How does a binder grip a surface where greasy and polar groups lie side by side? This site on a DUF1823 domain-containing protein from Cyanobacteriota mixes prolines, isoleucines and a tryptophan with aspartates, asparagines and exposed backbone. Covering the greasy groups releases water, while burying the polar ones carries a cost unless they find new partners.

Our binder is a nanobody, numbered sequentially along its chain, as is the target. All structures and binding effects here are computed from modelled interfaces, and none is measured.

Target: MTDLPPLNADTIWAILNDTIDDTIANRLVCHYLGYDDKTVDPQWLEAYPDPPNFIESRPAVVKLTRSIPPENKQLLKEQLGFGGYKVDELVPRKTRRATMANWLLSYMQQNQIPL

Starting nanobody, the first running best: QVQLQESGGGLVQAGGSLRLSCAASGSDLSKSPMGWYRQAPGKQREFVAISLRGSNFPAGSVKGRFTISRDNAKNTVYLQMNSLEPEDTAVYYCNVQQGRDQYWGQGTQVTVSA

Folding the sequences together gives this model.
């Protein structure tokens, strides 16, 4: 049993609001990519045999971004009304957390997980 | 408009226990995530525990020692802190989220002496 927060809108907001830490956010993405139960896509394993750190690895977060279907690229805005961080909040850590949040929303949409 | 009032801090010897309370007012928060954070002098604020729709997630550093709980009838969240260590010394803050909005209390000091 993995000690992870539930996948729902509150958790997505906690990632965006920085009220859960980088480790929990990263474990969520890696869990749903399939690293915990070894169902992860072979293309992910080829690049990252171990679960990547999306906060510290720009190439990993770029791969994550590219894996989001085009119709799901704006789910943070469409589903949560999140239009982005203010200019003075824009640092790589924040933008990578937002990418992770949007990827999780995309996962929820694709798997019919309610907000 | 949400107001948070922390209480229960104080001085305690290592190995002791404290229970923090955070009473919320100004809106129905029964479904809102509520959590505890702490800041020691010269350090960044760090996550301690969060209650997300009845599920509770402590930080790894306090897992097994700290327990978050919630009384929705009183709009109150608690942090039971056991086996306290000097490194737990910090100001403890309560937080509640309502979507994008966050509300913070003023903090309560916890001091753990050797």
């Amino acid at each position: 049993m993995t000690d992870l927060p539930p996948l729902n809108a509150d958790t997505i907001w906690a990632i965006l609001n920085d009220t859960i830490d980088d480790t929990i956010a990263n474990r969520l993405v890696c869990h749903y990519l399939g690293y915990d139960d070894k169902t992860v896509d072979p293309q992910w394993l080829e690049a990252y045999p171990d679960p990547p750190n999306f906060i510290e690895s720009r190439p990993a977060v770029v791969k994550l971004t590219r894996s989001i279907p085009p119709e799901n690229k704006q789910l943070l805005k469409e589903q949560l009304g999140f239009g982005g961080y203010k200019v003075d909040e824009l640092v790589p850590r924040k933008t990578r957390r937002a990418t992770m949040a949007n990827w999780l929303l995309s996962y929820m949409q694709q798997n019919q997980i309610p907000l | 408009q949400v107001q948070l009032q922390e209480s229960g801090g104080g001085l305690v010897q290592a190995g002791g226990s404290l229970r923090l309370s955070c009473a919320a007012s100004g809106s129905d928060l029964s479904k809102s995530p509520m959590g505890w954070y702490r800041q020691a002098p010269g350090k960044q604020r760090e996550f301690v525990a969060i209650s997300l729709r009845g599920s509770n997630f402590p930080a790894g550093s306090v897992k097994g020692r700290f327990t978050i709980s919630r009384d929705n009838a009183k709009n109150t969240v608690y942090l039971q802190m056991n086996s306290l260590e000097p490194e737990d010394t910090a100001v403890y803050y309560c937080n509640v989220q309502q979507g994008r909005d966050q509300y913070w209390g003023q903090g309560t000091q916890v001091t753990v002496s050797a």

## Trial 1: CDR2

Q: Is R53S+F57L+P58Y predicted to improve binding to the target?

A: No, predicted binding is far worse. In the starting binder, Arg53 forms a salt bridge with target Asp10, Phe57 lies along target residues Asp3 to Pro6, and Pro58 has no steady partner. The variant finds no reliable pose. Losing the salt bridge may matter, but three simultaneous replacements leave the cause open.

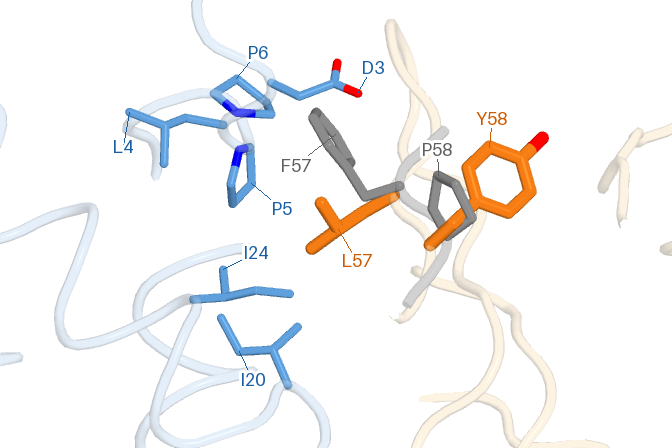
F57L and P58Y overlaid on the earlier pose, with old side chains gray, new ones orange, and target Asp3 to Pro6, Ile20 and Ile24 blue. Here and below, any dashes link polar atoms that lie close in one sampled model; the text goes by what most predictions agree on, which may be fewer bonds.

## Trial 2: CDR3

Q: Would you expect Q102N to destabilise the complex?

A: Yes, the complex is likely destabilised. Binder Gln102 touches target Asn17 and Thr19 and hydrogen-bonds to the Asn17 backbone. Asparagine keeps only the contact with Asn17, probably because its amide sits on an arm one carbon shorter.

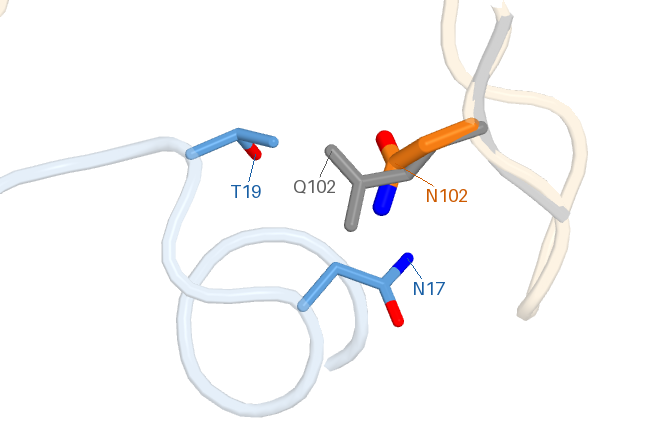
Q102N beside target Asn17 and Thr19.

## Trial 3: CDR2

Q: True or false: with I50P, predicted binding falls below that of the running best.

A: True, it is predicted to bind far less well. Binder Ile50 makes a hydrophobic contact with target Ile20, and with proline no convincing complex emerges. Proline offers less reach and lacks a backbone NH, so it may disturb both the contact and the strand beneath it.

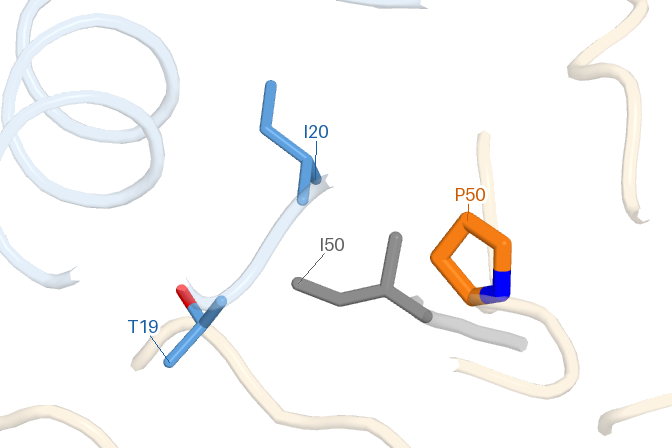
I50P overlaid on the earlier pose, near target Thr19 and Ile20.

## Trial 4: CDR3

Q: Does G99R leave predicted binding intact?

A: Yes, essentially untouched. Binder Gly99 hydrogen-bonds to target Asn17 through its backbone, and arginine keeps that bond while reaching target Trp13. Elsewhere, binder Phe47 gains target Ile20 and binder Gln102 loses target Thr19. The changes may simply cancel, and the starting design stays the running best.

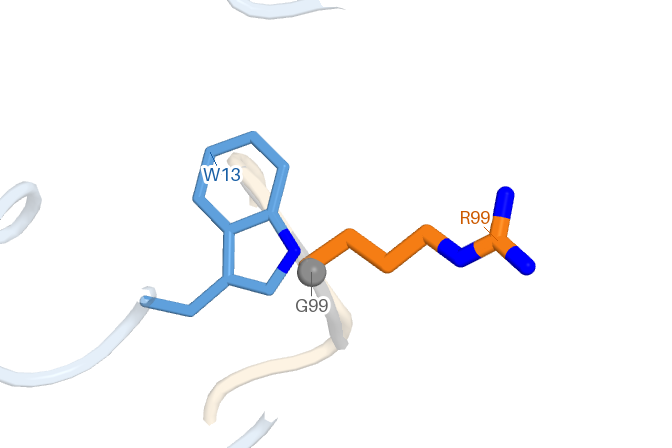
G99R beside target Trp13.

## Trial 5: CDR3

Q: Claim: Q97R makes a better predicted binder than the running best. Agree or disagree?

A: Disagree; predicted binding is much worse. Binder Gln97 rests against target Ala14 and Thr19 and hydrogen-bonds to the latter. The arginine variant cannot be placed with confidence, perhaps because its bulky, charged tip is hard to accommodate against this helix.

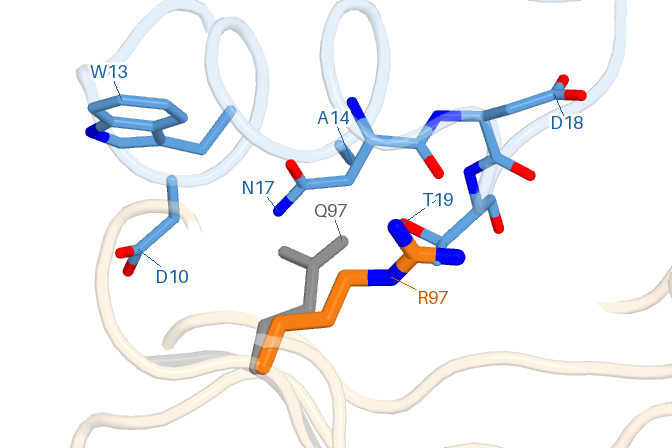
Q97R overlaid on the earlier pose, among target Asp10, Trp13, Ala14 and Asn17 to Thr19.

## Trial 6: CDR2 and CDR3

Q: Does F57L+P58Y+Q102N improve predicted binding?

A: Yes, and this becomes the running best. Binder Leu57 keeps target Asp3, Leu4 and Pro5 but gives up Pro6. Binder Tyr58 grazes target Thr2 and Ile24, while binder Asn102 again touches only Asn17. Elsewhere, binder Phe47 gains target Ile20, and binder Gln97 and Arg100 add hydrogen bonds to the backbone of target Ala14 and Gly81, respectively.

Since Q102N alone is unfavorable, the CDR2 pair may help the whole interface settle, though neither member is tested alone.

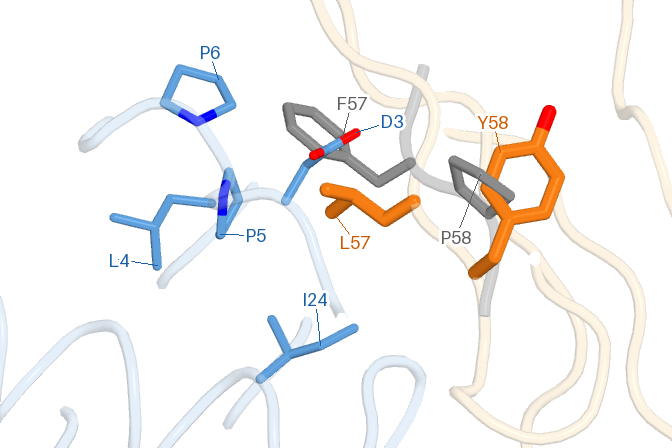
F57L and P58Y beside target Asp3 to Pro6 and Ile24.

## Trial 7: CDR3

Q: Would you expect Q97M to destabilise the complex?

A: No, the complex is likely stabilised, and Met97 is carried forward. In the running best, binder Gln97 touches target Trp13 and Ala14 and hydrogen-bonds to Thr19 and the backbone of Asp10 and Ala14. Methionine gives up those bonds and nestles against target Asp10, Trp13, Ala14 and Asn17. A flexible nonpolar chain plausibly fits this helical face without the cost of stripping water from an amide.

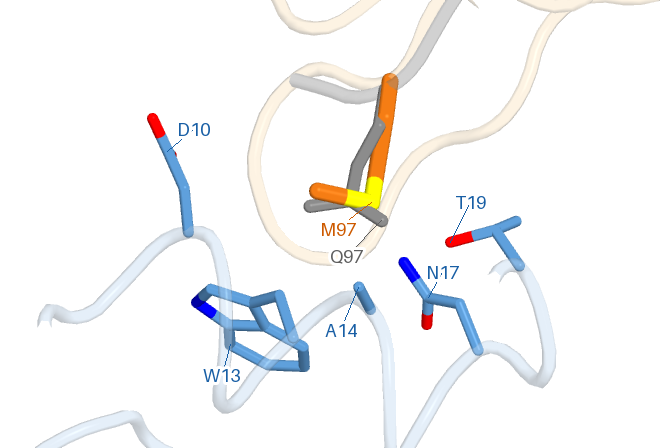
Q97M among target Asp10, Trp13, Ala14, Asn17 and Thr19.

## Trial 8: CDR2 and CDR3

Q: True or false: with Y58L+N95K+G99I, predicted binding falls below that of the running best.

A: True, by a wide predicted margin. Beforehand, binder Tyr58 and Asn95 only brush target Ile24 and Thr19, respectively, and binder Gly99 bonds to target Asn17. Afterwards there is no dependable pose. A buried lysine or a branched residue stiffening the loop could be responsible, but neither is isolated.

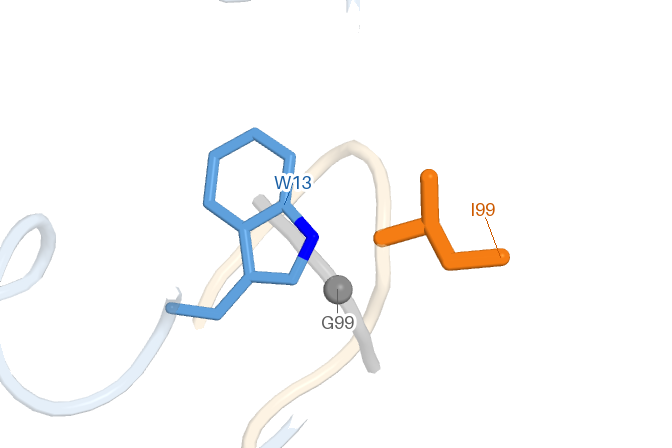
G99I overlaid on the earlier pose, near target Trp13.

## Trial 9: CDR2

Q: Does R53S leave predicted binding intact?

A: Yes, and it improves it in the model, giving a new running best. Binder Arg53 lies against target Asn8 and Asp10, forming a salt bridge with the latter. Serine instead touches target Pro6 and hydrogen-bonds to Asn8. An exposed salt bridge competes with water, so a short, well-placed hydroxyl may be worth more. This replacement also belongs to the unfavorable set in trial 1, which suggests that its value depends on the rest of the binder.

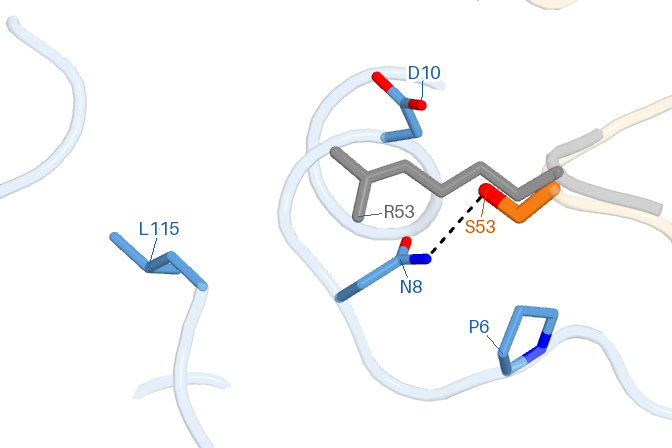
R53S near target Pro6, Asn8, Asp10 and Leu115.

## Trial 10: CDR3

Q: Claim: M97Q makes a better predicted binder than the running best. Agree or disagree?

A: Disagree; predicted binding is far worse. Binder Met97 covers target Asp10, Trp13, Ala14 and Asn17, and restoring glutamine leaves the pose uncertain. Glutamine is workable alongside Arg53, yet both designs pairing it with Ser53 fare badly. Perhaps the binder can spare the salt bridge only once methionine anchors it.

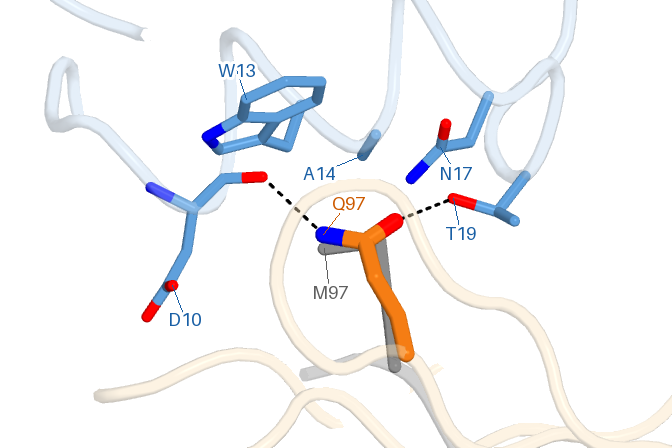
M97Q among target Asp10, Trp13, Ala14, Asn17 and Thr19.

## Trial 11: CDR2

Q: Is L52T+S53D+L57N predicted to improve binding?

A: No, predicted binding drops sharply. Binder Leu52 meets target Pro6 and Asp10, binder Ser53 bonds to target Asn8, and binder Leu57 covers target Asp3 to Pro5. The variant has no trustworthy placement. Two greasy side chains turn polar and a negative charge arrives near target Asp10, and any of these could hurt.

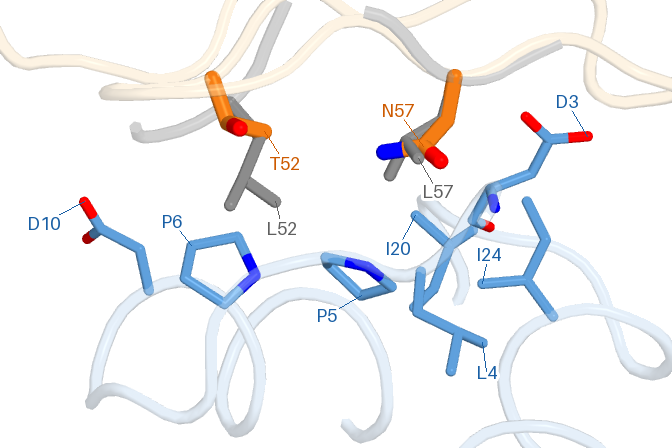
L57N and L52T overlaid on the earlier pose, near target Asp3 to Pro6, Asp10, Ile20 and Ile24.

## Trial 12: CDR2 and CDR3

Q: Would you expect S55W+N95D+R100T to destabilise the complex?

A: Yes, it is likely destabilised severely. Binder Ser55 skims target Leu4 and Pro6, binder Asn95 skims target Thr19, and binder Arg100 leans on target Trp13. No clear pose survives. Crowding by tryptophan, a buried aspartate and threonine's short reach are all possible causes.

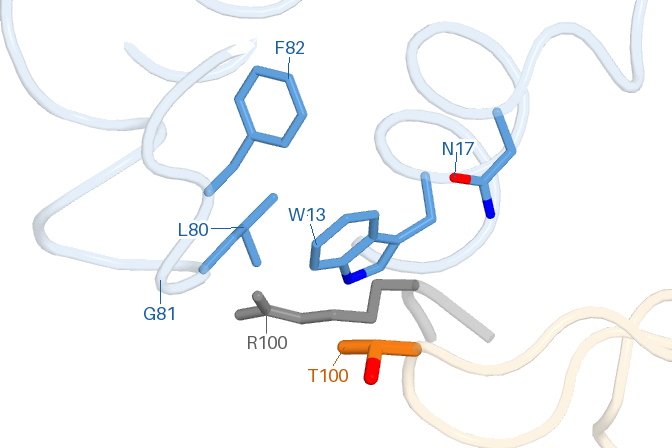
R100T overlaid on the earlier pose, near target Trp13, Asn17 and Leu80 to Phe82.

## Trial 13: CDR2

Q: True or false: with L57K, predicted binding falls below that of the running best.

A: True, it is predicted to bind much less well. Binder Leu57 sits against target Asp3, Leu4 and Pro5. With lysine the binder adopts a different pose, where Lys57 touches target Ile113 and hydrogen-bonds to the backbone of Leu7, Pro114 and Leu115. Despite the nearby aspartate, the original patch seems to prefer a nonpolar partner.

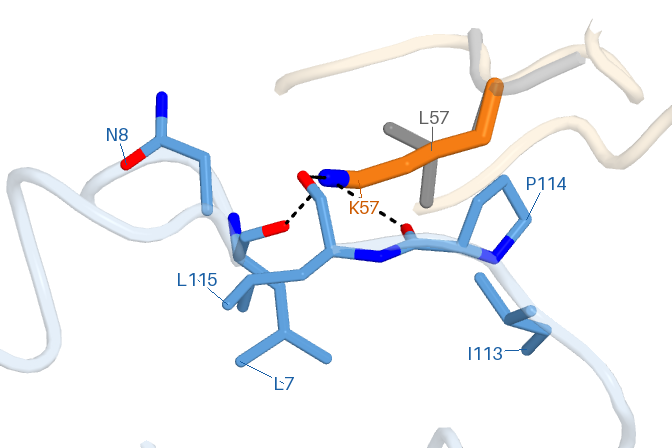
L57K with the old binder overlaid on the new pose, near target Leu7, Asn8 and Ile113 to Leu115.

## Trial 14: CDR2

Q: Does I50R leave predicted binding intact?

A: No, it greatly impairs predicted binding. Binder Ile50 meets target Ile20, whereas the arginine variant settles into no definite arrangement. Together with the proline result, this suggests a need for a hydrophobic side chain that also suits a strand.

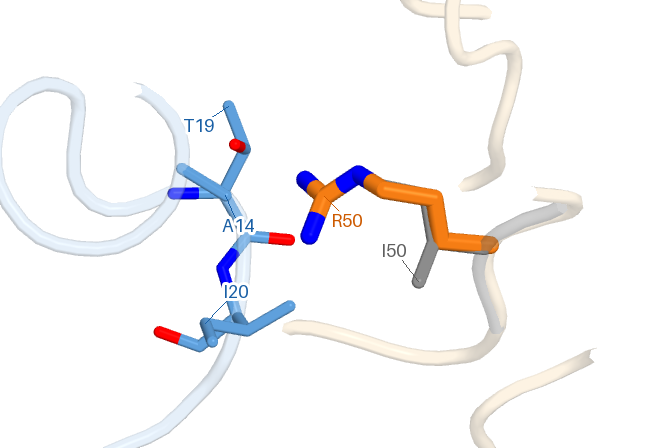
I50R overlaid on the earlier pose, near target Ala14, Thr19 and Ile20.

## Trial 15: The base of CDR3

Q: Claim: N95T makes a better predicted binder than the running best. Agree or disagree?

A: Disagree; predicted binding is far worse. Binder Asn95 only grazes target Thr19, and threonine makes no lasting contact. Binder Tyr37 gains a hydrogen bond to the backbone of target Asp18, but binder Ile50 loses target Ile20 and binder Lys63 loses its salt bridge with target Asp3. The local contact hardly explains so large an effect; branching at this position may shift how the binder sits.

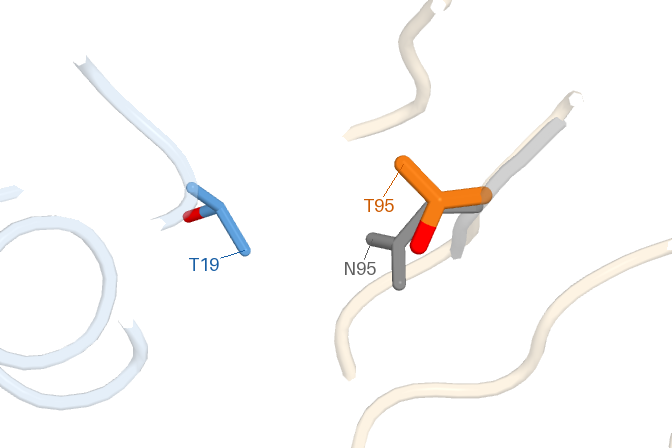
N95T beside target Thr19.

## Trial 16: CDR2 and CDR3

Q: Does I50F+S55D+R100H improve predicted binding?

A: No, it makes predicted binding much worse. Binder Ile50 contacts target Ile20, binder Ser55 brushes target Leu4 and Pro6, and binder Arg100 rests on target Trp13. The variant yields no credible pose. Phenylalanine may be too bulky, aspartate too polar or histidine too short, and this trial cannot separate them.

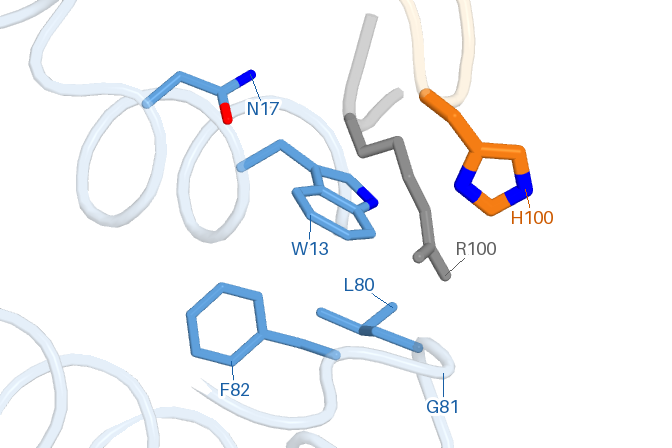
R100H overlaid on the earlier pose, near target Trp13, Asn17 and Leu80 to Phe82.

## What this target wants

The best design overall comes from trial 9 and carries R53S+F57L+P58Y+Q97M+Q102N. It has a confidently modelled interface and is predicted to bind far better than the starting nanobody.

Final nanobody: QVQLQESGGGLVQAGGSLRLSCAASGSDLSKSPMGWYRQAPGKQREFVAISLSGSNLYAGSVKGRFTISRDNAKNTVYLQMNSLEPEDTAVYYCNVMQGRDNYWGQGTQVTVSA

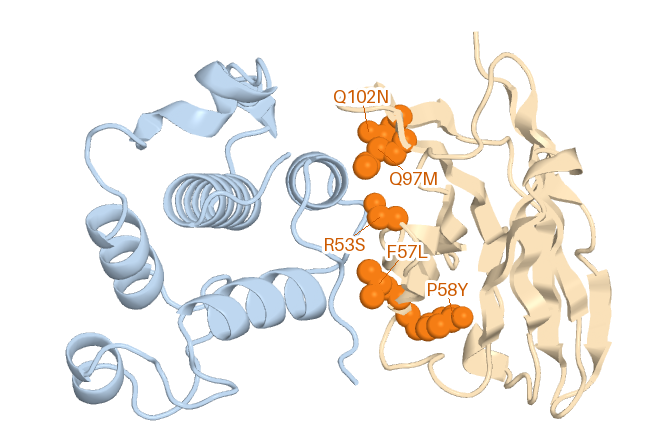
The final complex, with the target pale blue, the binder pale orange and side chains that differ from the start as orange spheres.

The predictions favor nonpolar contact in three places: binder Met97 against the helix bearing target Trp13 and Ala14, binder Ile50 and Phe47 against target Ile20, and binder Leu52 and Leu57 along the target's proline-rich N-terminal stretch.

Polar contacts complete the modelled interface. With Met97 present, a small hydroxyl at binder position 53 is favored, bonding to target Asn8. Binder Tyr37 bonds to the target Thr19 backbone, binder Lys63 pairs with target Asp3, and the backbone of binder Gly99 bonds to target Asn17. Binder Arg100 lies on target Trp13, although its contribution is never isolated. Tyr58 and Asn102 are supported only as part of a combination.

The predictions also favor keeping binder Asn95, light as its contact is. They argue against positive charge at binder positions 50, 57 and 97, proline at 50, and pairing Ser53 with Gln97.